# Mutating a minibinder against a Nocardioides acyl-CoA dehydrogenase/oxidase domain protein

The target was an acyl-CoA dehydrogenase/oxidase C-terminal domain-containing protein from Nocardioides, possibly represented here by a single domain. The site was a largely helical surface bordered by loops.

Target sequence: MEFILTEEQQAFADSLDRLLVTSDTPAVNRAAAGGDSTAADTLWARLEQQGVGDPDLGPVEVAAVFEVLGRHAVPVPSAHFDATDLGVLANAAYLLGAGERLLADSVTYVKQRRQFGREIGSYQAIKHQLADVRIALDFARPLVFGAACAPGEQAVSAAKVGAYDAAYRASRAALQVHGAIGYTLECDISIWMQRVLDLKHLGGSPQWHRERILASLLARRNPTSATPKPDTRHAETRIPS

Starting minibinder, 71 residues: MRDRYRRKGRELAEILISSGGDPDIFKEQLKQSLRRTLDFLRENELSEEFREKVIEYFEFMEVVIDEFRDR

Co-folded model of the target and the binder:
């Protein structure tokens, strides 16, 4: 339970989670990847009826909601991940949720292999890798929800950088834990790994965000040297990588 | 290793201060994150192996908190 959520905000997130548990989002994603977006469009319409994507949602609701969407790999329309502070926050929250799901599934898989006497060869190295993922996610979570409480250009950029780093680590660990089966249609983790890749460059790449943070810190320390350059966020965020 | 975490803590504190963040909210989020990390390590029998990382994480949190209070 997130410390900063009101009871109403927590209930909203819990309601969405319950709806998504019964929505078979892996099947929705597989159909969309095969060219049939009907189930994805239907799911998104149901979520909109619950208030998801409402432009009047505050930043705290956006962070809580999009973390849930990421845990379930909901195929969110990419327009919600633009370069606005709210779009970047939504992106970071989604990545945090996707990373949490990748870690949880990897832990479950490792425990199942050990329980049935089919230990993965480098078991200690895998446990260390999963622990490093846990630590990275726990660094990213305060960045995401901190930015939700005090939104701003630097805060949402930090949230995106931290959340992407954690989600990327989770993807790498999930791939190593699952091995070749992780690429098959019968292993759901590839869906979450693909979502992490899809979000990487939406609303600005992690590198673009790191550079924005650095530029802002330098301008604060040397205000008379602040560049007169136009705001490049609009030009860069409309180009997918 | 200790110098790397101190630099990261200062960078994070500068970001949060410039964004107008509430240090009490951030401190509580860090405490909850630390608890989650410790629980995960205990459940996976890694607490001793990661003891140094936990110490470094705690020192990182103290750097961030101290930067907030000095502002």
């Amino acid at each position: 339970m997130e410390f900063i959520l009101t009871e109403e905000q927590q209930a909203f997130a819990d309601s969405l989670d319950r709806l998504l548990v019964t929505s078979d989002t892996p099947a929705v994603n597989r159909a969309a990847a095969g060219g049939d977006s009907t189930a994805a469009d239907t799911l998104w319409a149901r979520l909109e009826q619950q208030g998801v994507g409402d432009p009047d949602l505050g930043p705290v609701e956006v962070a809580a909601v999009f973390e849930v969407l990421g845990r379930h790999a909901v195929p969110v329309p990419s327009a919600h991940f633009d370069a606005t502070d709210l779009g970047v926050l939504a992106n970071a929250a989604y990545l945090l949720g996707a990373g949490e799901r990748l870690l949880a599934d990897s832990v479950t898989y490792v425990k199942q292999r050990r329980q049935f006497g089919r230990e993965i060869g480098s078991y200690q190295a895998i446990k260390h890798q999963l622990a490093d993922v846990r630590i990275a996610l726990d660094f990213a979570r305060p960045l995401v929800f901190g930015a939700a409480c005090a939104p701003g250009e630097q805060a949402v950029s930090a949230a995106k950088v931290g959340a992407y780093d954690a989600a990327y680590r989770a993807s790498r660990a999930a791939l190593q834990v699952h091995g070749a089966i992780g690429y098959t249609l019968e292993c759901d983790i590839s869906i979450w790994m693909q979502r992490v890749l899809d979000l990487k460059h939406l609303g600005g790449s992690p590198q673009w965000h790191r550079e924005r943070i650095l530029a802002s810190l330098l301008a604060r320390r040397n205000p008379t040297s602040a560049t007169p350059k136009p705001d490049t966020r609009h030009a860069e965020t409309r180009i997918p990588s | 290793m200790r110098d790397r975490y101190r630099r990261k803590g200062r960078e994070l504190a500068e970001i949060l201060i410039s964004s107008g963040g509430d240090p009490d909210i951030f401190k509580e989020q860090l405490k909850q994150s630390l608890r989650r990390t410790l629980d995960f390590l205990r459940e996976n029998e890694l607490s001793e192996e990661f003891r140094e990382k936990v110490i470094e994480y705690f020192e990182f949190m103290e750097v961030v908190i101290d930067e907030f209070r000095d502002r």

Nothing was tested at the bench: all structures and effects on binding were computed. The starting design, which had no reliable pose on the target, served as the initial lead. Each mutant was built on the current lead and compared with it. All mutations were in the binder, and target residues are identified as such.

## Mutant 1: I15W and Q29N

This mutant was inferior to the starting design by the score. It enlarged a hydrophobic side chain in helix 1 and shortened an amide in helix 2. Neither design docked convincingly, so contacts could not explain the difference.

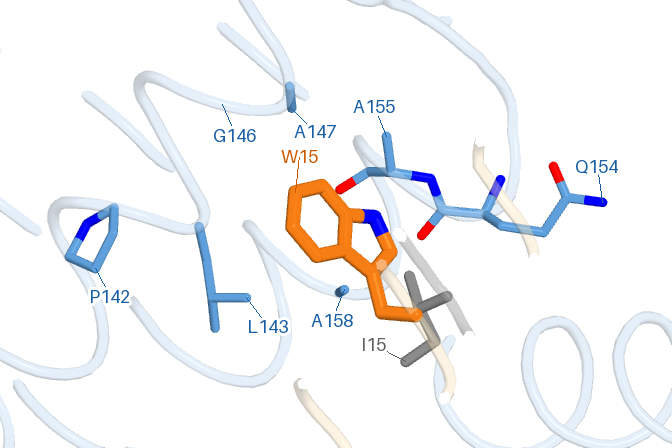
I15W near target Leu143, Gln154 and Ala158, with the old side chain gray, the new one orange and target residues blue. These views use one predicted model apiece and draw its polar contacts as dashes; only those that persist from model to model count as bonds in the text.

## Mutant 2: E14Q and F40M

The pair was predicted to destabilize the complex. Helix 1 lost a negative charge and helix 2 an aromatic ring, and the binder's placement remained uncertain.

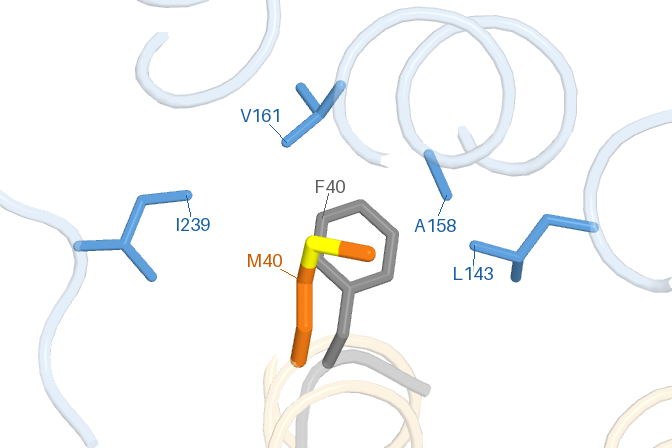
F40M with target Leu143, Ala158 and Val161, the old binder superimposed on the new pose.

## Mutant 3: L41I and F50L

By the score, this mutant was also inferior. Both positions, in helices 2 and 3 respectively, stayed hydrophobic, and no dependable binding mode emerged.

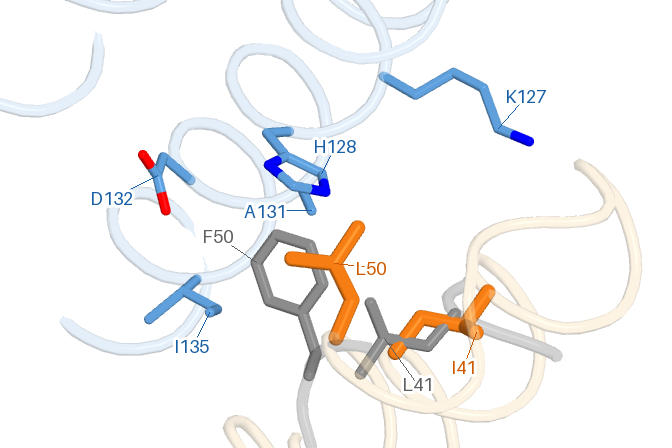
F50L and L41I near target His128, Ala131 and Asp132.

## Mutant 4: L41A and E45I

These mutations were predicted to be destabilizing. They trimmed a leucine in helix 2 and made a charged loop residue hydrophobic, again without yielding a pose that could be interpreted. The starting design remained the current lead.

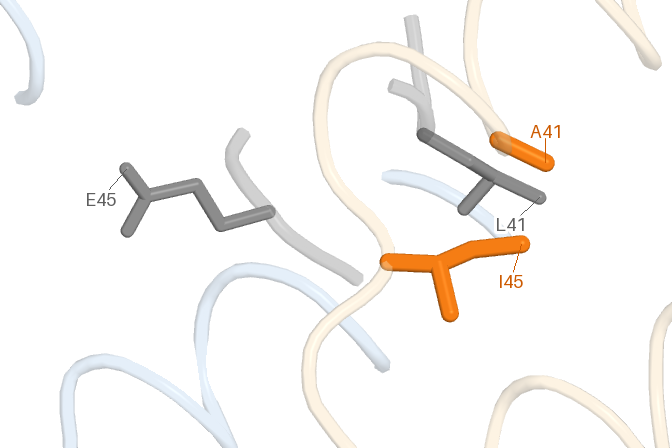
E45I and L41A, the old binder superimposed on the new pose, with no target residue near enough to draw.

## Mutant 5: L12F and F50K

This combination was superior by the score and became the current lead. The binder now had a credible pose. Phe12 in helix 1 lay against target Leu143 and Ala158. Lys50 in helix 3 formed a salt bridge with target Asp132, hydrogen-bonded to target His128, and leaned on that histidine and target Ala131.

An aromatic ring suited the nonpolar patch, while lysine offered a charge that neither phenylalanine nor leucine could supply at position 50. Either mutation, or both, could have secured the pose.

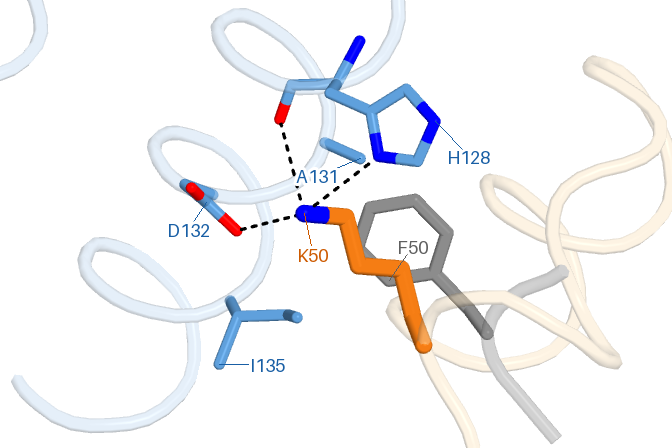
F50K beside target His128, Ala131, Asp132 and Ile135.

## Mutant 6: N44M and K53S

Predicted to stabilize the complex, both mutations were carried forward. At the end of helix 2, Met44 kept the backbone hydrogen bond that asparagine had made to target Lys127 and added packing against that residue, plausibly through its longer, nonpolar side chain. In helix 3, Ser53 gave up lysine's salt bridge to target Asp132 and its contact with target Ile135.

Elsewhere, Glu45 gained a backbone hydrogen bond to target Lys127 and Met61 reached target Phe139, while Ser18 and Lys50 lost packing on target Arg220 and His128, respectively. The second salt bridge to the aspartate was apparently dispensable.

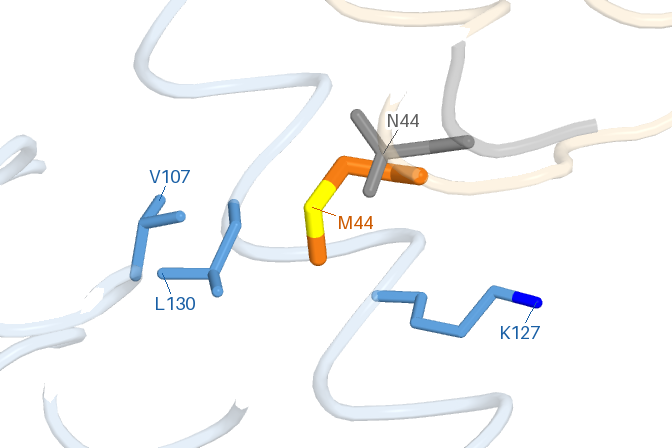
N44M among target Val107, Lys127 and Leu130.

## Mutant 7: S18E and Y57F

The score rated this mutant superior, making it the current lead. Ser18 in helix 1 had only grazed target Arg220, whereas the longer glutamate rested against it, with a complementary charge but no salt bridge. Phe57 in helix 3 preserved tyrosine's contact with target Phe139, suggesting that the hydroxyl was unnecessary there. Met61 lost its contact with the same ring.

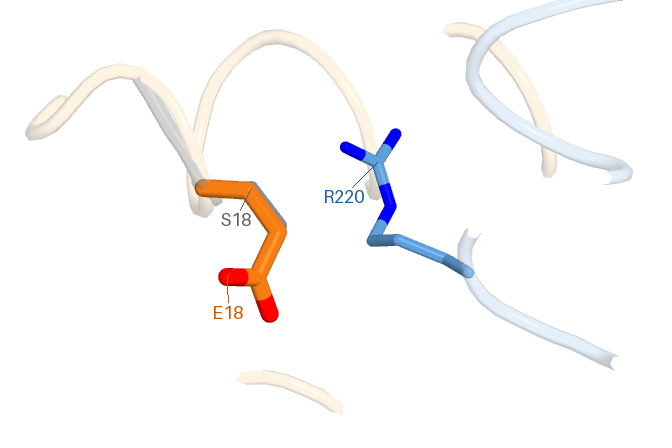
S18E next to target Arg220.

## Mutant 8: E11V and I25F

The modelled complex was destabilized, and the lead stood. Val11 in helix 1 still touched target Leu217 but could not maintain glutamate's salt bridge to target Arg210. In helix 2, the bulkier Phe25 traded isoleucine's contact with target Phe3 for target Ile4 and Cys149. The lost charge pair was a plausible cause, although the larger ring may also have fitted poorly.

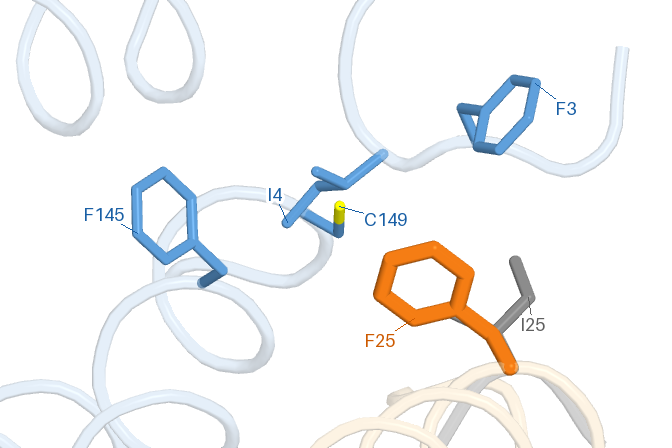
I25F near target Phe3, Ile4, Phe145 and Cys149.

## Mutant 9: E18D and I25L

This mutant was comparable to the current lead by the score and was not adopted. Asp18 stayed against target Arg220 and added a salt bridge. Leu25 kept target Phe3 while also reaching target Ile4 and Cys149. Additional contacts at these positions thus brought no net predicted benefit.

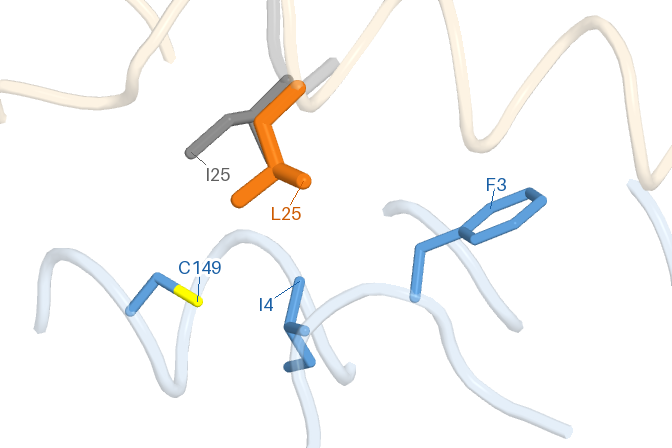
I25L with target Phe3, Ile4 and Cys149.

## Mutant 10: Y5D and I15D

Severe destabilization was predicted for these two helix 1 mutations. Tyr5 had lightly touched target Arg169, and Ile15 had nestled against target Gln154, Ile213 and Leu217. With the aspartates, the binder had no reliable pose. Placing a carboxylate against the target's isoleucine and leucine probably carried a high desolvation cost, though removing the tyrosine could also have mattered.

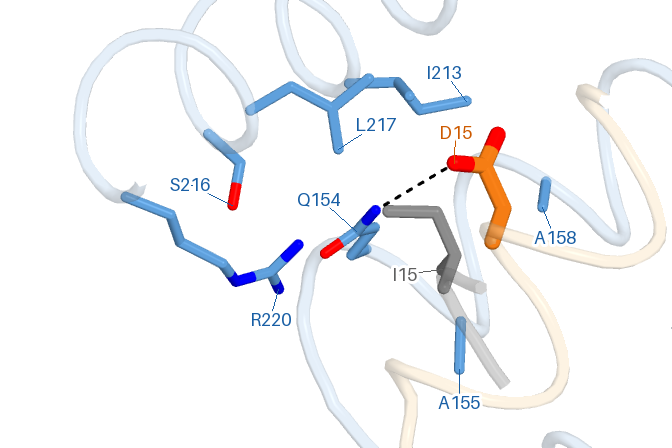
I15D facing target Gln154, Ile213 and Leu217.

## Mutant 11: R4E and F26Y

Superior by the score, this mutant took over as the current lead. Position 4 in helix 1 had no persistent target contact with either charge, and Tyr26 in helix 2 rested on target Pro142 as phenylalanine had. Aromatic rings pack well against proline, but these unchanged contacts did not account for the gain.

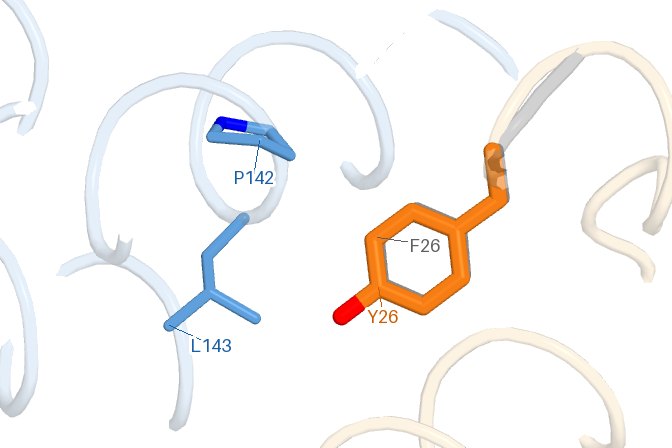
F26Y beside target Pro142 and Leu143.

## Mutant 12: F12L and R36E

Together, these were predicted to destabilize the complex greatly. The binder no longer docked reliably. Phe12 had covered target Phe139, Leu143, Ala158 and Val161, a patch that leucine would probably fill less completely. Arg36 in helix 2 had formed a salt bridge with target Asp138, despite lying near target Arg134 and Arg141. Glutamate might have suited those arginines, but would have repelled the aspartate. Neither mutation could be blamed alone.

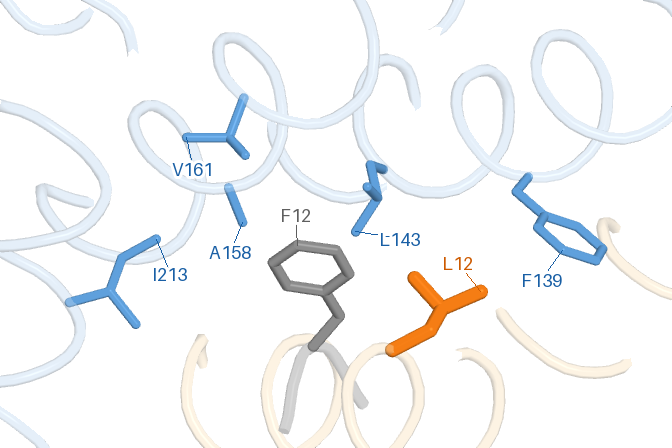
F12L amid target Phe139, Leu143, Ala158, Val161 and Ile213.

## Mutant 13: I15V and I25V

This pair was predicted to stabilize the complex and entered the current lead. Each side chain lost one carbon but stayed hydrophobic and β-branched. Val15 kept target Gln154 and Leu217 and released target Ile213, which Phe12 now contacted. Val25 remained on target Phe3. The smaller side chains may have let the binder settle more snugly.

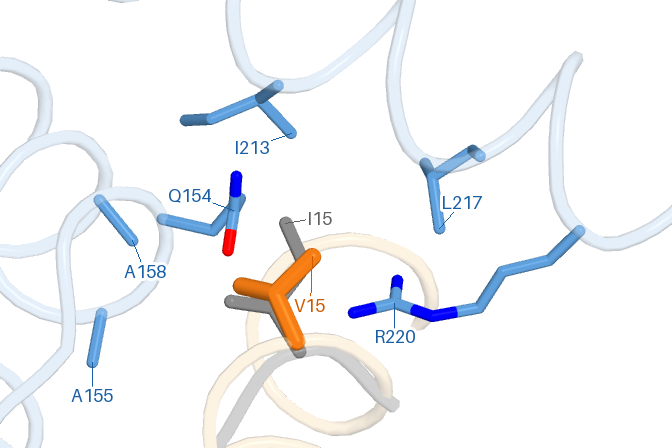
I15V near target Gln154, Ile213 and Leu217.

## Mutant 14: Y26M and F60Y

The result was far inferior by the score, and the lead was retained. Met26 lost the ring's contact with target Pro142, while position 60 in helix 3 made no lasting target contact before or after.

Tyr5 also lost its packing on target Phe139 and its hydrogen bonds to target Asp165 and Arg169. New contacts from Leu16, Glu18 and Met61 did not compensate. Removing the ring at position 26 may have disturbed the seating of helix 1.

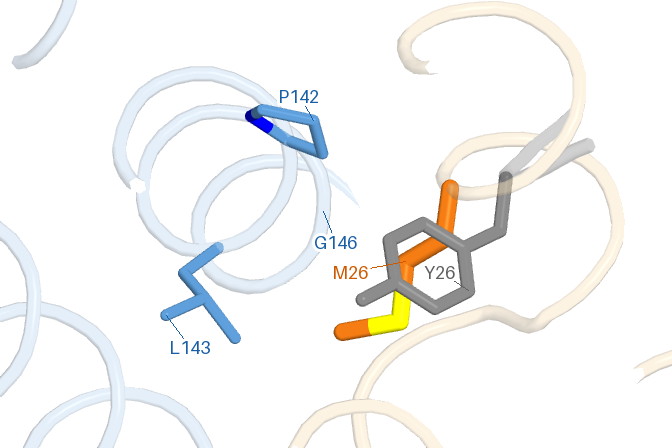
Y26M with target Pro142, Leu143 and Gly146.

## Mutant 15: E14M and Y26V

A large loss of stability was predicted for this complex. Glu14 had touched target Leu217 and formed a salt bridge with target Arg221, but methionine did neither. Val26 only brushed target Pro142.

The binder shifted, bringing Glu18 onto target Leu217 and Ser19 onto target Ala155, while Tyr5 lost the same interactions as in mutant 14. This again suggested a need for an aromatic residue at position 26, though the missing salt bridge offered another explanation.

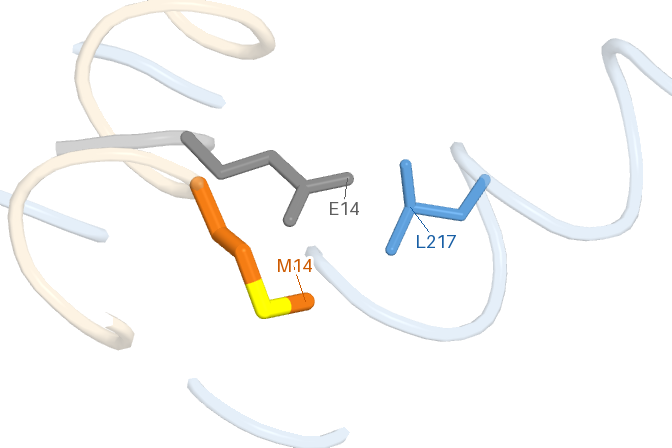
E14M near target Leu217, the old binder superimposed on the new pose.

## Mutant 16: Q29I and T37M

These helix 2 mutations were markedly inferior by the score. Ile29 kept glutamine's contact with target Pro142 but exchanged target Phe3 for Ile4. Met37 lay against target Arg134 and Ile135, forfeiting threonine's side-chain and backbone hydrogen bonds to target Asp138.

Although Tyr26 gained target Gly146, Tyr5 lost both hydrogen bonds and Glu11 its salt bridge. The new nonpolar packing seemed a poor substitute for these polar interactions.

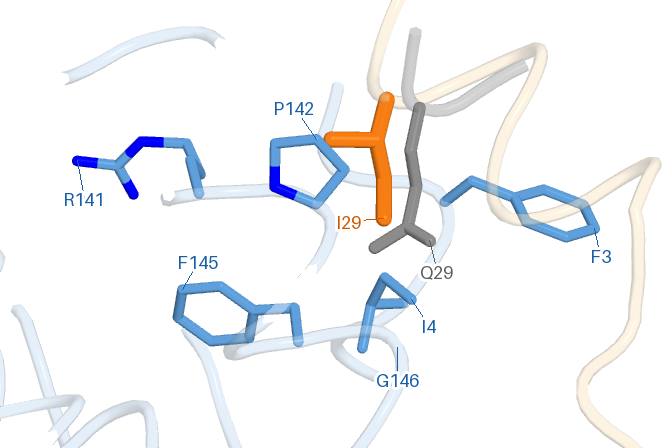
Q29I near target Phe3, Ile4, Arg141 and Pro142.

## Mutant 17: E28R and Q29I

The model predicted strong destabilization. Arg28 in helix 2 touched target Phe3 as glutamate had, and Ile29 again moved from target Phe3 to Ile4. Glu18 gained a salt bridge to target Arg220, but Tyr5 lost its contact with target Phe139 and its hydrogen bond to target Arg169. As the mutation shared with mutant 16, Q29I was the likelier cause, although it was never tried alone.

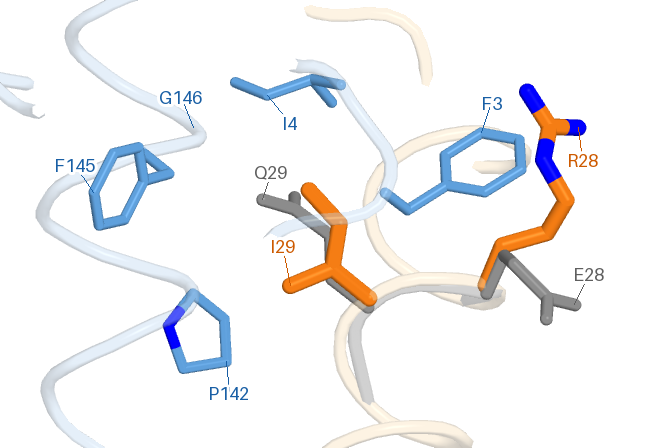
Q29I and E28R beside target Phe3, Ile4 and Pro142.

## Mutant 18: F12Y and L46N

Predicted stability was essentially unchanged, so the current lead stayed. Tyr12 preserved phenylalanine's contacts except for target Val161, consistent with the patch accepting either ring. In the loop, Asn46 replaced leucine's packing on target Lys127 and His128 with a hydrogen bond to that lysine's backbone.

Glu14 gained a salt bridge to target Arg220 and Leu41 reached target Ala131, while Tyr5 lost its bond to target Arg169 and Met44 its packing on target Lys127. Gains and losses appeared to balance.

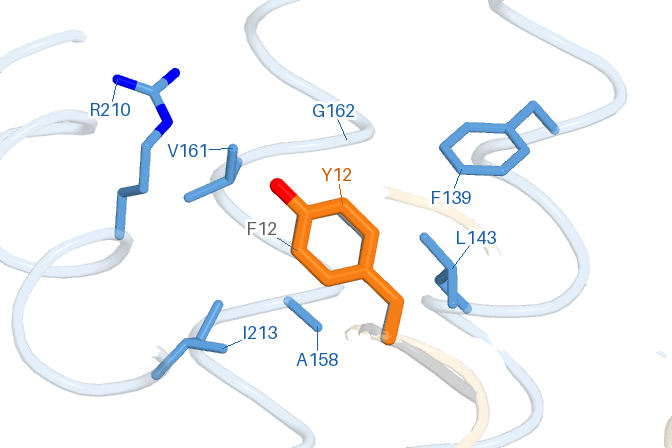
F12Y among target Phe139, Leu143, Ala158, Val161 and Ile213.

## What the target favored

Mutant 13 was the best overall, far superior to the start by the score and with a confidently predicted interface. It carried R4E, L12F, I15V, S18E, I25V, F26Y, N44M, F50K, K53S and Y57F.

Final sequence: MRDEYRRKGREFAEVLIESGGDPDVYKEQLKQSLRRTLDFLREMELSEEKRESVIEFFEFMEVVIDEFRDR

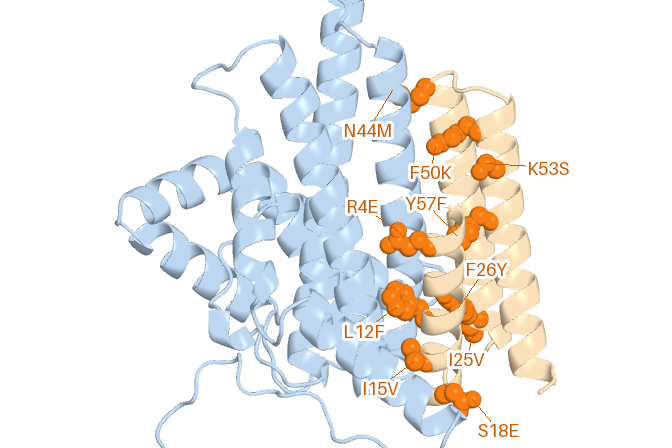
The final complex, with the target pale blue, the binder pale orange and side chains that differ from the start as orange spheres.

Because the mutations came in pairs, each positional preference remained an inference. The predictions favored aromatic rings at binder position 12, on the patch around target Leu143 and Ala158, and at position 26, against target Pro142. Compact hydrophobic residues suited positions 15 and 25, facing target Leu217 and Phe3. Phe40 covered the patch around target Val107 and Leu130, Met44 lay along target Lys127, and Phe57 met target Phe139.

Around this packing, the predictions favored matched polar groups: acids at positions 11, 14 and 18 for target Arg210, Arg221 and Arg220, Lys50 for target Asp132, and Arg36 and Thr37 for target Asp138. Tyr5's hydrogen bonds to target Asp165 and Arg169 were disrupted in several much inferior mutants, suggesting that they were worth preserving.

The changes to avoid, on these predictions, were a charge at position 15, loss of the ring at 12 or 26, isoleucine in place of Gln29, and removal of the polar partners at 11, 14, 36 or 37.